# Reshaping a minibinder against PurS

A proline sat in the middle of the binding site, on a helix beside two loops bearing hydrophobic side chains. It belonged to the target, PurS, a subunit of the bacterial purine biosynthesis enzyme phosphoribosylformylglycinamidine synthase.

Target sequence: MARVAVDVMLKPEILDPQGQAILGAIKRLGHTGVRSVRQGKHFELDVDGTLDDATLAMIEELAATLLSNPVIEDFVVRRSE

Starting minibinder, 69 residues: GYTFEEIVEIVKEYAPDKDIYDEEQQSDNVYYFRIYDKGESEEDENGEKYLLVVKYDGKINIFNFEVSI

This is the structural model for those sequences.
Amino acid sequence: MARVAVDVMLKPEILDPQGQAILGAIKRLGHTGVRSVRQGKHFELDVDGTLDDATLAMIEELAATLLSNPVIEDFVVRRSE
Amino acid sequence: GYTFEEIVEIVKEYAPDKDIYDEEQQSDNVYYFRIYDKGESEEDENGEKYLLVVKYDGKINIFNFEVSI
């Protein structure tokens, strides 16, 4: 059993409305030191067996096509160490 | 490409049941629209809804975002 994490974030040039709303709420709570907030998605995949190159390639494809939208998002795949 | 007015018309066709608020061009390729369901007011408990319009590879892509706090 291996664990793989996939982090998905909006590209830097895309406004994050959820992040903007959270930043506004932080300011209404009286905190002025936070400059920006961006929200993302985190996925944890439990994969049977060991992470060979074919399995990692499949996970990269899932991240690029199913877990994210390449028009507006970037992703990072991380392996358990 | 698309003029801003053409983008607005595309958004109206995409979401005919929404009132469009706060229309803003963020860049040559990225537009931001705040929207509400028709008949709703700012006092409704529903979260704020947004349409993000991205021109990419000659195509218009529209993304829905619902914000909640």
């Amino acid at each position: 059993m291996a664990r793989v994490a996939v982090d998905v974030m909006l590209k830097p040039e895309i406004l994050d409305p959820q992040g903007q709303a959270i930043l506004g709420a932080i300011k209404r709570l009286g905190h002025t030191g936070v400059r920006s907030v961006r929200q993302g998605k985190h996925f944890e995949l439990d994969v049977d067996g060991t992470l060979d190159d074919a399995t990692l390639a499949m996970i990269e494809e899932l991240a690029a096509t199913l877990l994210s939208n390449p028009v507006i998002e970037d992703f990072v795949v991380r392996r358990s160490e | 490409g698309y003029t801003f007015e053409e983008i607005v018309e595309i958004v109206k066709e995409y979401a005919p049941d929404k009132d469009i608020y706060d229309e803003e061009q963020q860049s040559d390729n990225v537009y931001y629209f705040r929207i509400y369901d028709k008949g709703e007011s700012e006092e409704d408990e529903n979260g704020e809804k947004y349409l993000l319009v991205v021109k990419y590879d000659g195509k218009i892509n529209i993304f829905n975002f619902e914000v909640s706090i």

The binder laid a four-stranded sheet across target Ile14, Leu15, Pro17 and Val71, while its tail reached Gln18 and Ala21 on the target's helix. All structures and binding changes here were computed, not measured. Each mutant was made by swapping binder residues in the running best.

1. Gln26 to Tyr, Val30 to Ser, Tyr32 to Trp and Asn61 to His changed sheet residues that had touched target Leu15, Ile14, Leu15 with Pro17, and Val71, respectively. Together they greatly improved predicted binding and became the running best. Tyr26 spread across target Glu13, Ile14 and Leu15, while binder Ser27 and Ser30 gained hydrogen bonds to the Glu13 backbone. Trp32 kept Leu15 and His61 kept Val71. A fuller grip on the Glu13 loop probably helped, though no single swap could be credited.

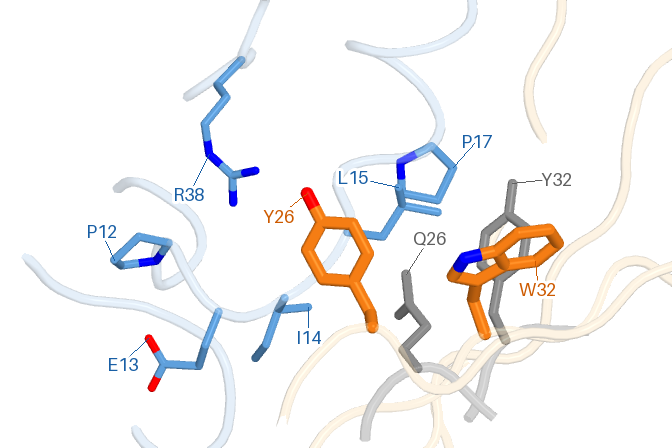
Gln26 to Tyr and Tyr32 to Trp, with old side chains gray, new ones orange, and target residues including Glu13, Ile14 and Leu15 blue. Only one of the repeated predictions is pictured each time, with dashes for its possible hydrogen bonds; only those that persist from model to model count as bonds in the text.

2. Leu52 to Tyr, Val54 to Arg, Tyr56 to Val and Ile69 to Val altered third-strand contacts with target Ile14, Pro17, Pro70 and Val71, and a tail contact with Ala21. Modeling suggested much looser binding and gave no reliable pose. Placing a charged arginine between Ile14 and Val71 was one plausible cause.

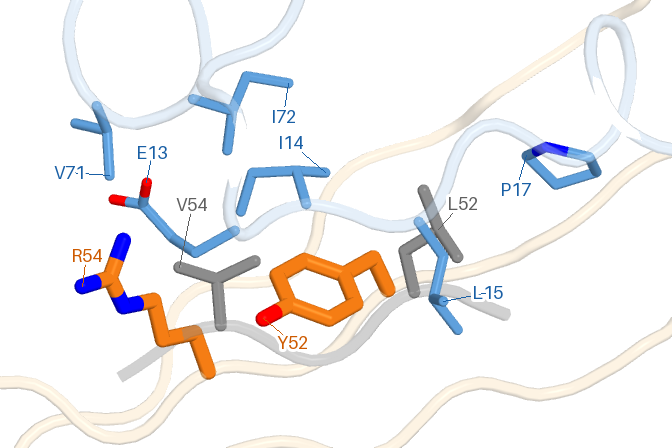
Val54 to Arg and Leu52 to Tyr near target Ile14, Pro17 and Val71.

3. Tyr36 to Lys and Glu48 to Lys changed strand residues without lasting target contacts, while Ser68 to His replaced a tail residue that grazed target Gln18. The predicted association improved, and all three were carried forward. His68 hydrogen-bonded to Gln18 through its backbone, and neither lysine settled on the target. The bond or the added positive charge may have helped.

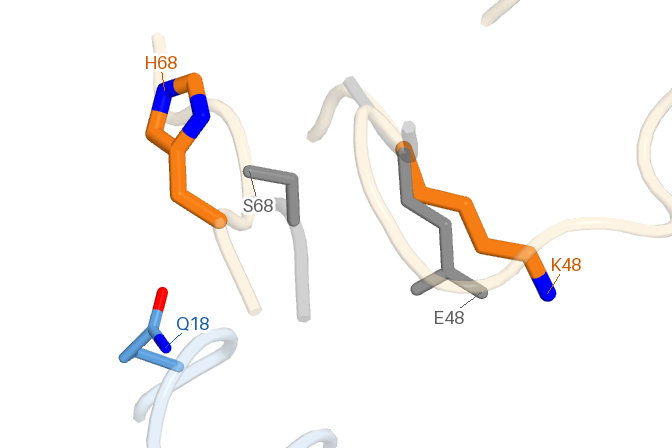
Ser68 to His and Glu48 to Lys, with target Gln18.

4. Phe63 to Asn replaced a fourth-strand ring resting on target Val71 and Ile72. With this swap, the target was expected to be held far more weakly. Asn63 found no stable partner and the binder shifted, probably because a small polar amide could not cover that hydrophobic patch.

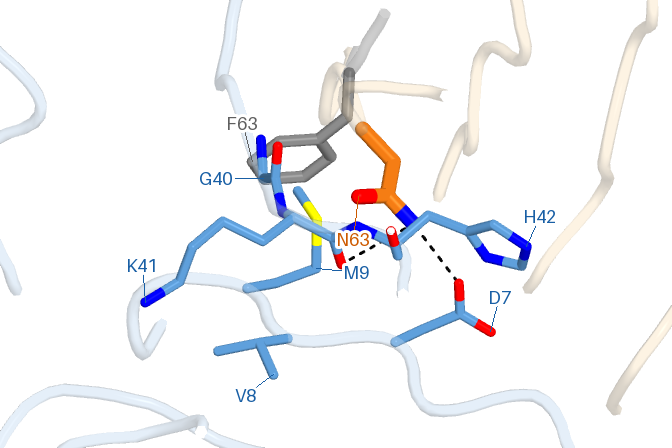
Phe63 to Asn, with the old binder overlaid on the new pose, near target Val8, Met9 and Lys41.

5. Ser30 to Gly, Trp32 to Tyr, Glu45 to Ala and Tyr56 to Glu changed partners of target Glu13, Leu15, Ala21, and Pro70 with Val71, respectively. The mutant was predicted to bind more weakly than the running best. Despite some new contacts elsewhere, both hydrogen bonds to Glu13 vanished, Ala45 left the target and Glu56 only brushed Val71. Any of these losses could have contributed.

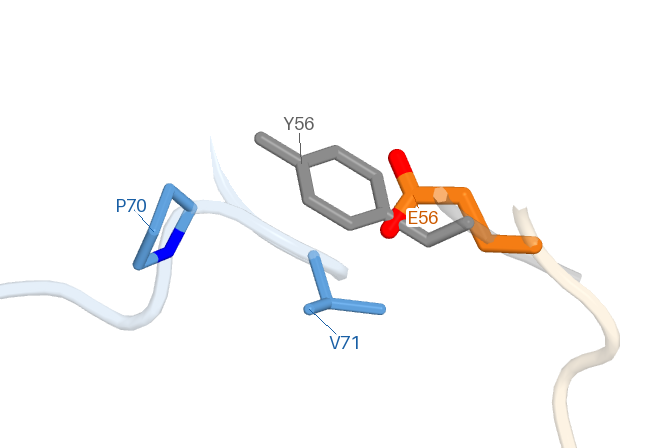
Tyr56 to Glu beside target Pro70 and Val71.

6. Phe65 to Lys replaced a fourth-strand ring lying against target Pro17. The swap improved predicted binding and joined the running best. Lys65 only skimmed Pro17 and Ile72, so the contacts did not explain the gain.

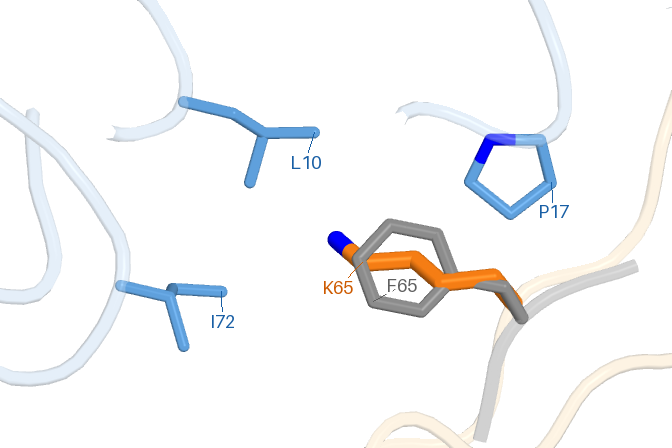
Phe65 to Lys near target Leu10, Pro17 and Ile72.

7. Tyr26 to Trp, Ser30 to Arg and Tyr50 to Leu changed residues that together held target Glu13, Ile14, Leu15 and Pro17. The model pointed to a much looser complex and could not place the binder with confidence. Larger side chains may have crowded the loop, and the serine's hydrogen-bonding hydroxyl was gone.

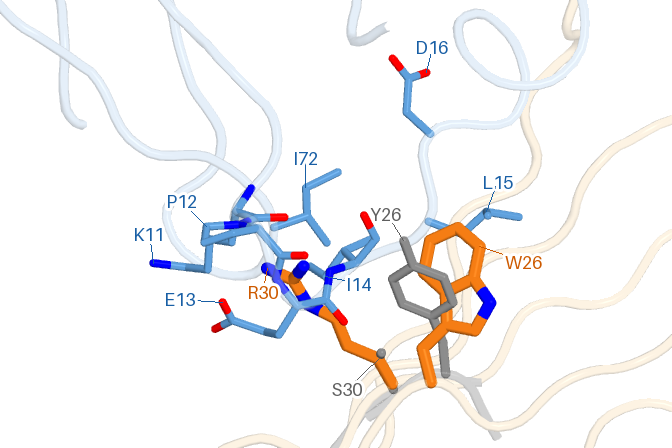
Tyr26 to Trp and Ser30 to Arg, overlaid on the earlier pose near target Glu13, Ile14 and Leu15.

8. Trp32 to Phe, Glu45 to Asp and Phe63 to Lys altered contacts with target Leu15, Ala21 and the patch of Asn69, Val71 and Ile72. The computed association deteriorated sharply, leaving no dependable pose. A charge facing that largely hydrophobic patch was a likely contributor.

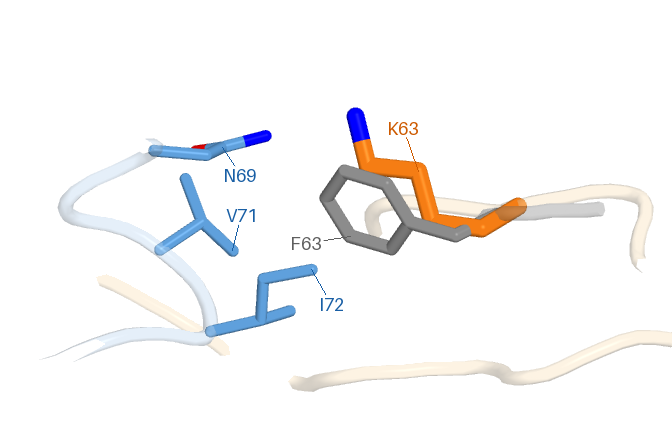
Phe63 to Lys beside target Asn69, Val71 and Ile72.

9. Leu52 to Met, Lys65 to Trp and Ile69 to Val changed residues that, respectively, touched target Pro17, grazed Pro17 and Ile72, and touched Ala21. The predicted hold on the target became far weaker. Met52 added target Leu15, Trp65 met Leu10 and Pro17, and Val69 kept Ala21, while binder Phe63 lost target Asn69. These contacts offered little explanation for so large a drop.

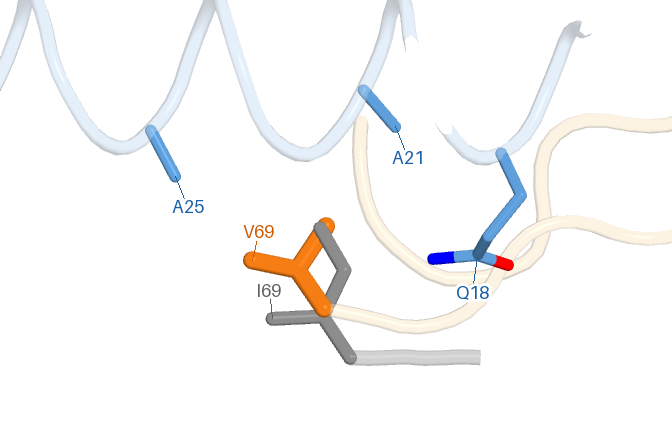
Ile69 to Val near target Gln18, Ala21 and Ala25.

10. Tyr26 to Ala and Ser27 to Leu changed partners of the target's Glu13 loop, while Glu45 to Thr and Val67 to Ile changed partners of its helix. Much weaker binding than the running best was predicted. Ala26 and Thr45 lost contact, Ile67 missed target Ala21, and both hydrogen bonds to Glu13 disappeared. Releasing the loop probably mattered.

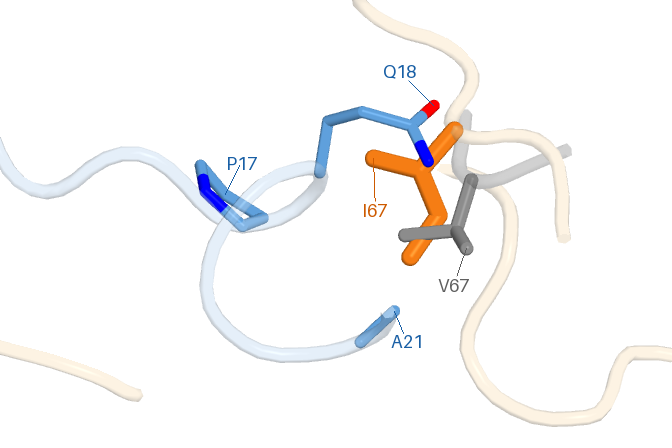
Val67 to Ile beside target Pro17, Gln18 and Ala21.

11. Ser30 to Pro replaced a second-strand residue that bonded to the target's Glu13 backbone and touched Ile14. It greatly weakened predicted binding. Pro30 kept Ile14, but neither it nor binder Ser27 bonded to Glu13, and binder Tyr26 lost Glu13 and Ile14. Proline donates no hydrogen bond and fits strands poorly, which may have unsettled its neighbors.

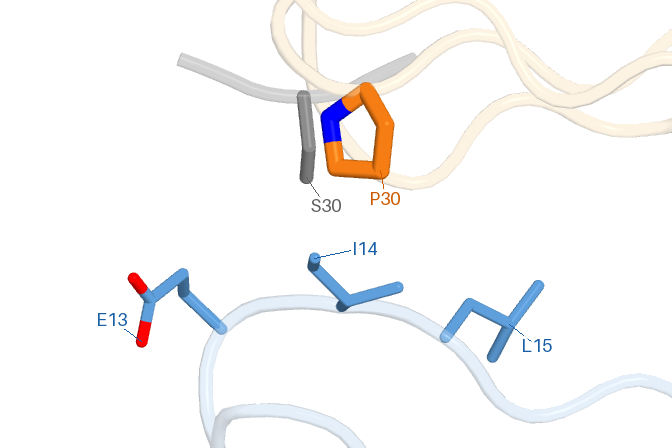
Ser30 to Pro beside target Glu13, Ile14 and Leu15.

12. Tyr50 to Gln, Leu52 to His and Val54 to Phe changed the third strand where it covered target Ile14, Leu15, Pro17 and Val71. Modeling indicated far looser binding, with no trustworthy arrangement. Polar groups on a hydrophobic surface, or extra bulk at position 54, could have been responsible.

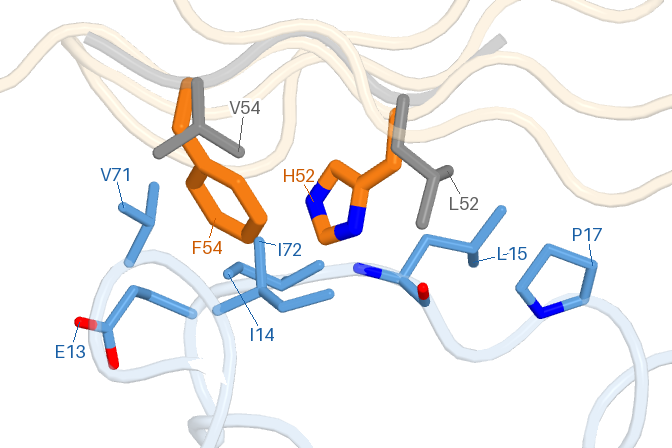
Val54 to Phe and Leu52 to His, overlaid on the earlier pose near target Ile14, Pro17 and Val71.

13. Phe63 to Tyr added a hydroxyl to the ring touching target Asn69, Val71 and Ile72. The modeled association worsened greatly. Tyr63 made no lasting contact, and binder Tyr50 lost target Leu15. The patch apparently disfavored a polar group even on an aromatic ring.

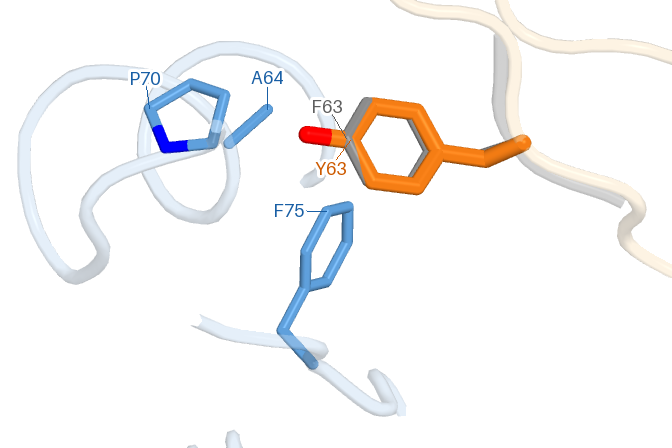
Phe63 to Tyr, with the old binder overlaid on the new pose, near target Ala64, Pro70 and Phe75.

14. Glu45 to Gln neutralized a loop residue touching target Ala21. The target was expected to be held about equally tightly, and the swap was not kept. Gln45 drifted out of contact while binder Val54 gained target Ile72, suggesting that this charge mattered little.

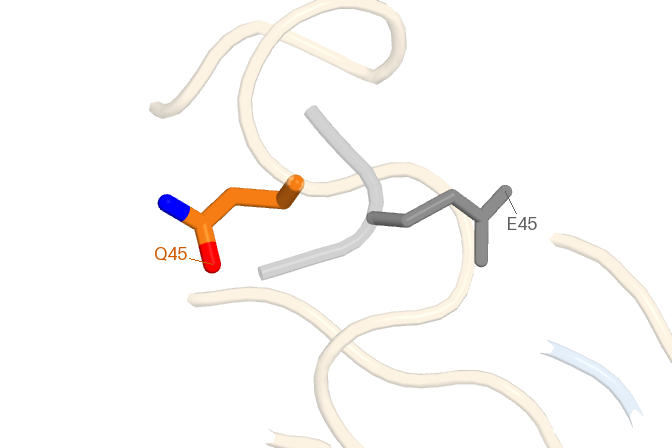
Glu45 to Gln, with the old binder overlaid on the new pose and no target residue near enough to draw.

15. Tyr50 to Phe, Tyr56 to Phe, Phe63 to Arg and Ile69 to Val altered contacts with target Leu15, Pro17, the Val71 patch and Ala21. The mutant was predicted to bind far more weakly than the running best. Phe56 and Val69 kept their partners, but Phe50 lost Leu15 and Arg63 merely grazed Asn69 and Val71. Charge at position 63 was again a suspect.

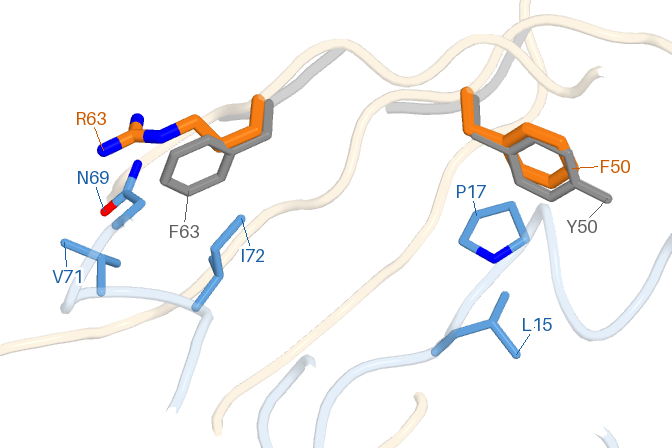
Phe63 to Arg and Tyr50 to Phe near target Leu15, Pro17 and Val71.

16. Phe63 to His put a smaller, more polar ring in place of the one on target Asn69, Val71 and Ile72. Predicted binding fell steeply, and the pose became uncertain. Like the other swaps here, it suggested that the patch preferred a nonpolar partner.

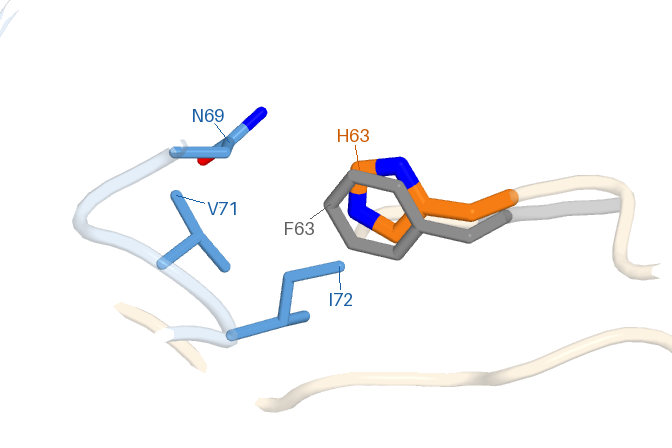
Phe63 to His, overlaid on the earlier pose beside target Asn69, Val71 and Ile72.

17. Val67 to Leu lengthened a fourth-strand side chain nestled against target Pro17, Gln18 and Ala21. The modeled complex suggested much looser binding. Leu67 kept Pro17 and Gln18 but lost Ala21, as isoleucine had, so the compact valine perhaps fitted the helix better.

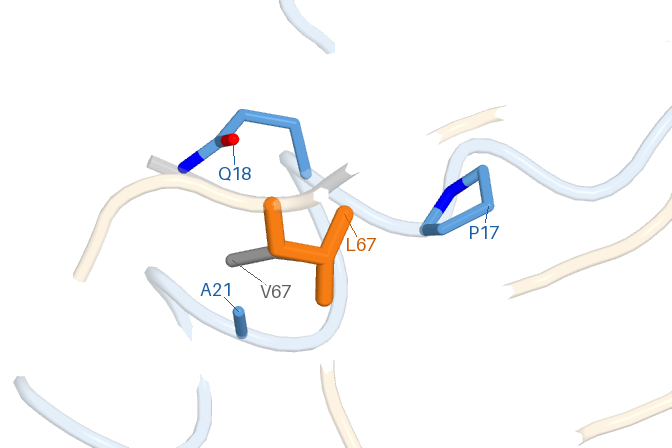
Val67 to Leu beside target Pro17, Gln18 and Ala21.

18. Ser30 to Ile put a branched hydrophobic side chain where serine had bonded to target Glu13 and touched Ile14. The predicted association deteriorated severely. Ile30 touched both residues, but the pose shifted, both Glu13 hydrogen bonds went, and binder Tyr26 slipped off Glu13 and Ile14. Packing seemingly could not replace the hydroxyl.

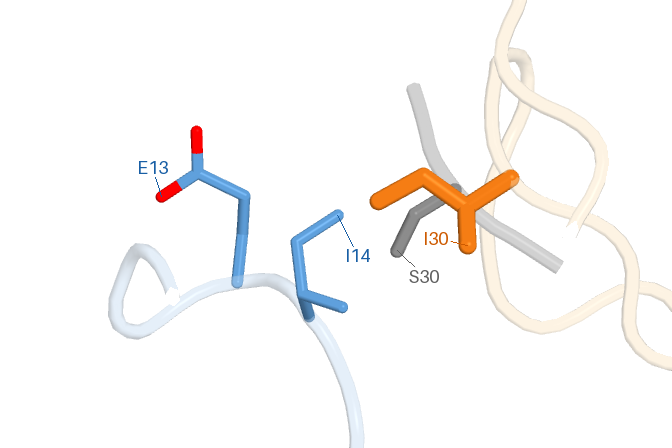
Ser30 to Ile beside target Glu13 and Ile14.

19. Tyr26 to Met replaced the first-strand ring spanning target Glu13, Ile14 and Leu15. The target was predicted to be held far more weakly, and no convincing pose emerged. A flexible chain probably could not reproduce the ring's broad, flat contact.

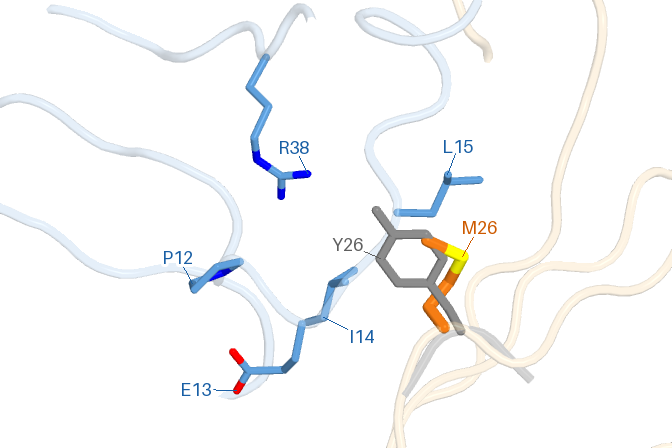
Tyr26 to Met, overlaid on the earlier pose near target Glu13, Ile14 and Leu15.

The overall best was mutant 6, which carried Gln26 to Tyr, Val30 to Ser, Tyr32 to Trp, Tyr36 to Lys, Glu48 to Lys, Asn61 to His, Phe65 to Lys and Ser68 to His. Its interface was modeled confidently, and its predicted binding far exceeded that of the starting design.

Final sequence: GYTFEEIVEIVKEYAPDKDIYDEEQYSDNSYWFRIKDKGESEEDENGKKYLLVVKYDGKIHIFNKEVHI

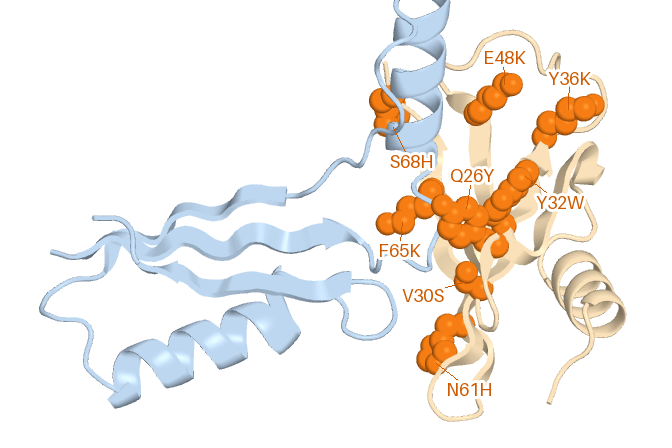
The final complex, with the target pale blue, the binder pale orange, and side chains that differ from the start as orange spheres.

At the target's Glu13 to Leu15 loop, the predictions favored a tyrosine at binder position 26 and small hydrogen-bonding serines at 27 and 30. At the target's Val71 patch, they favored phenylalanine at 63, where even tyrosine fared much worse. Against the target's helix, they favored a compact valine at 67. Single swaps supported the choices at 26, 30, 63 and 67.

Between these anchors, the favored binder offered aromatic or aliphatic side chains at 32, 50, 52, 54 and 56, although these were tested only in combination. Position 65 did better with lysine than phenylalanine, and 45 tolerated losing its charge. The predictions argued against polar or charged residues at 63, extra bulk at 67, and giving up either the ring at 26 or the hydroxyl at 30.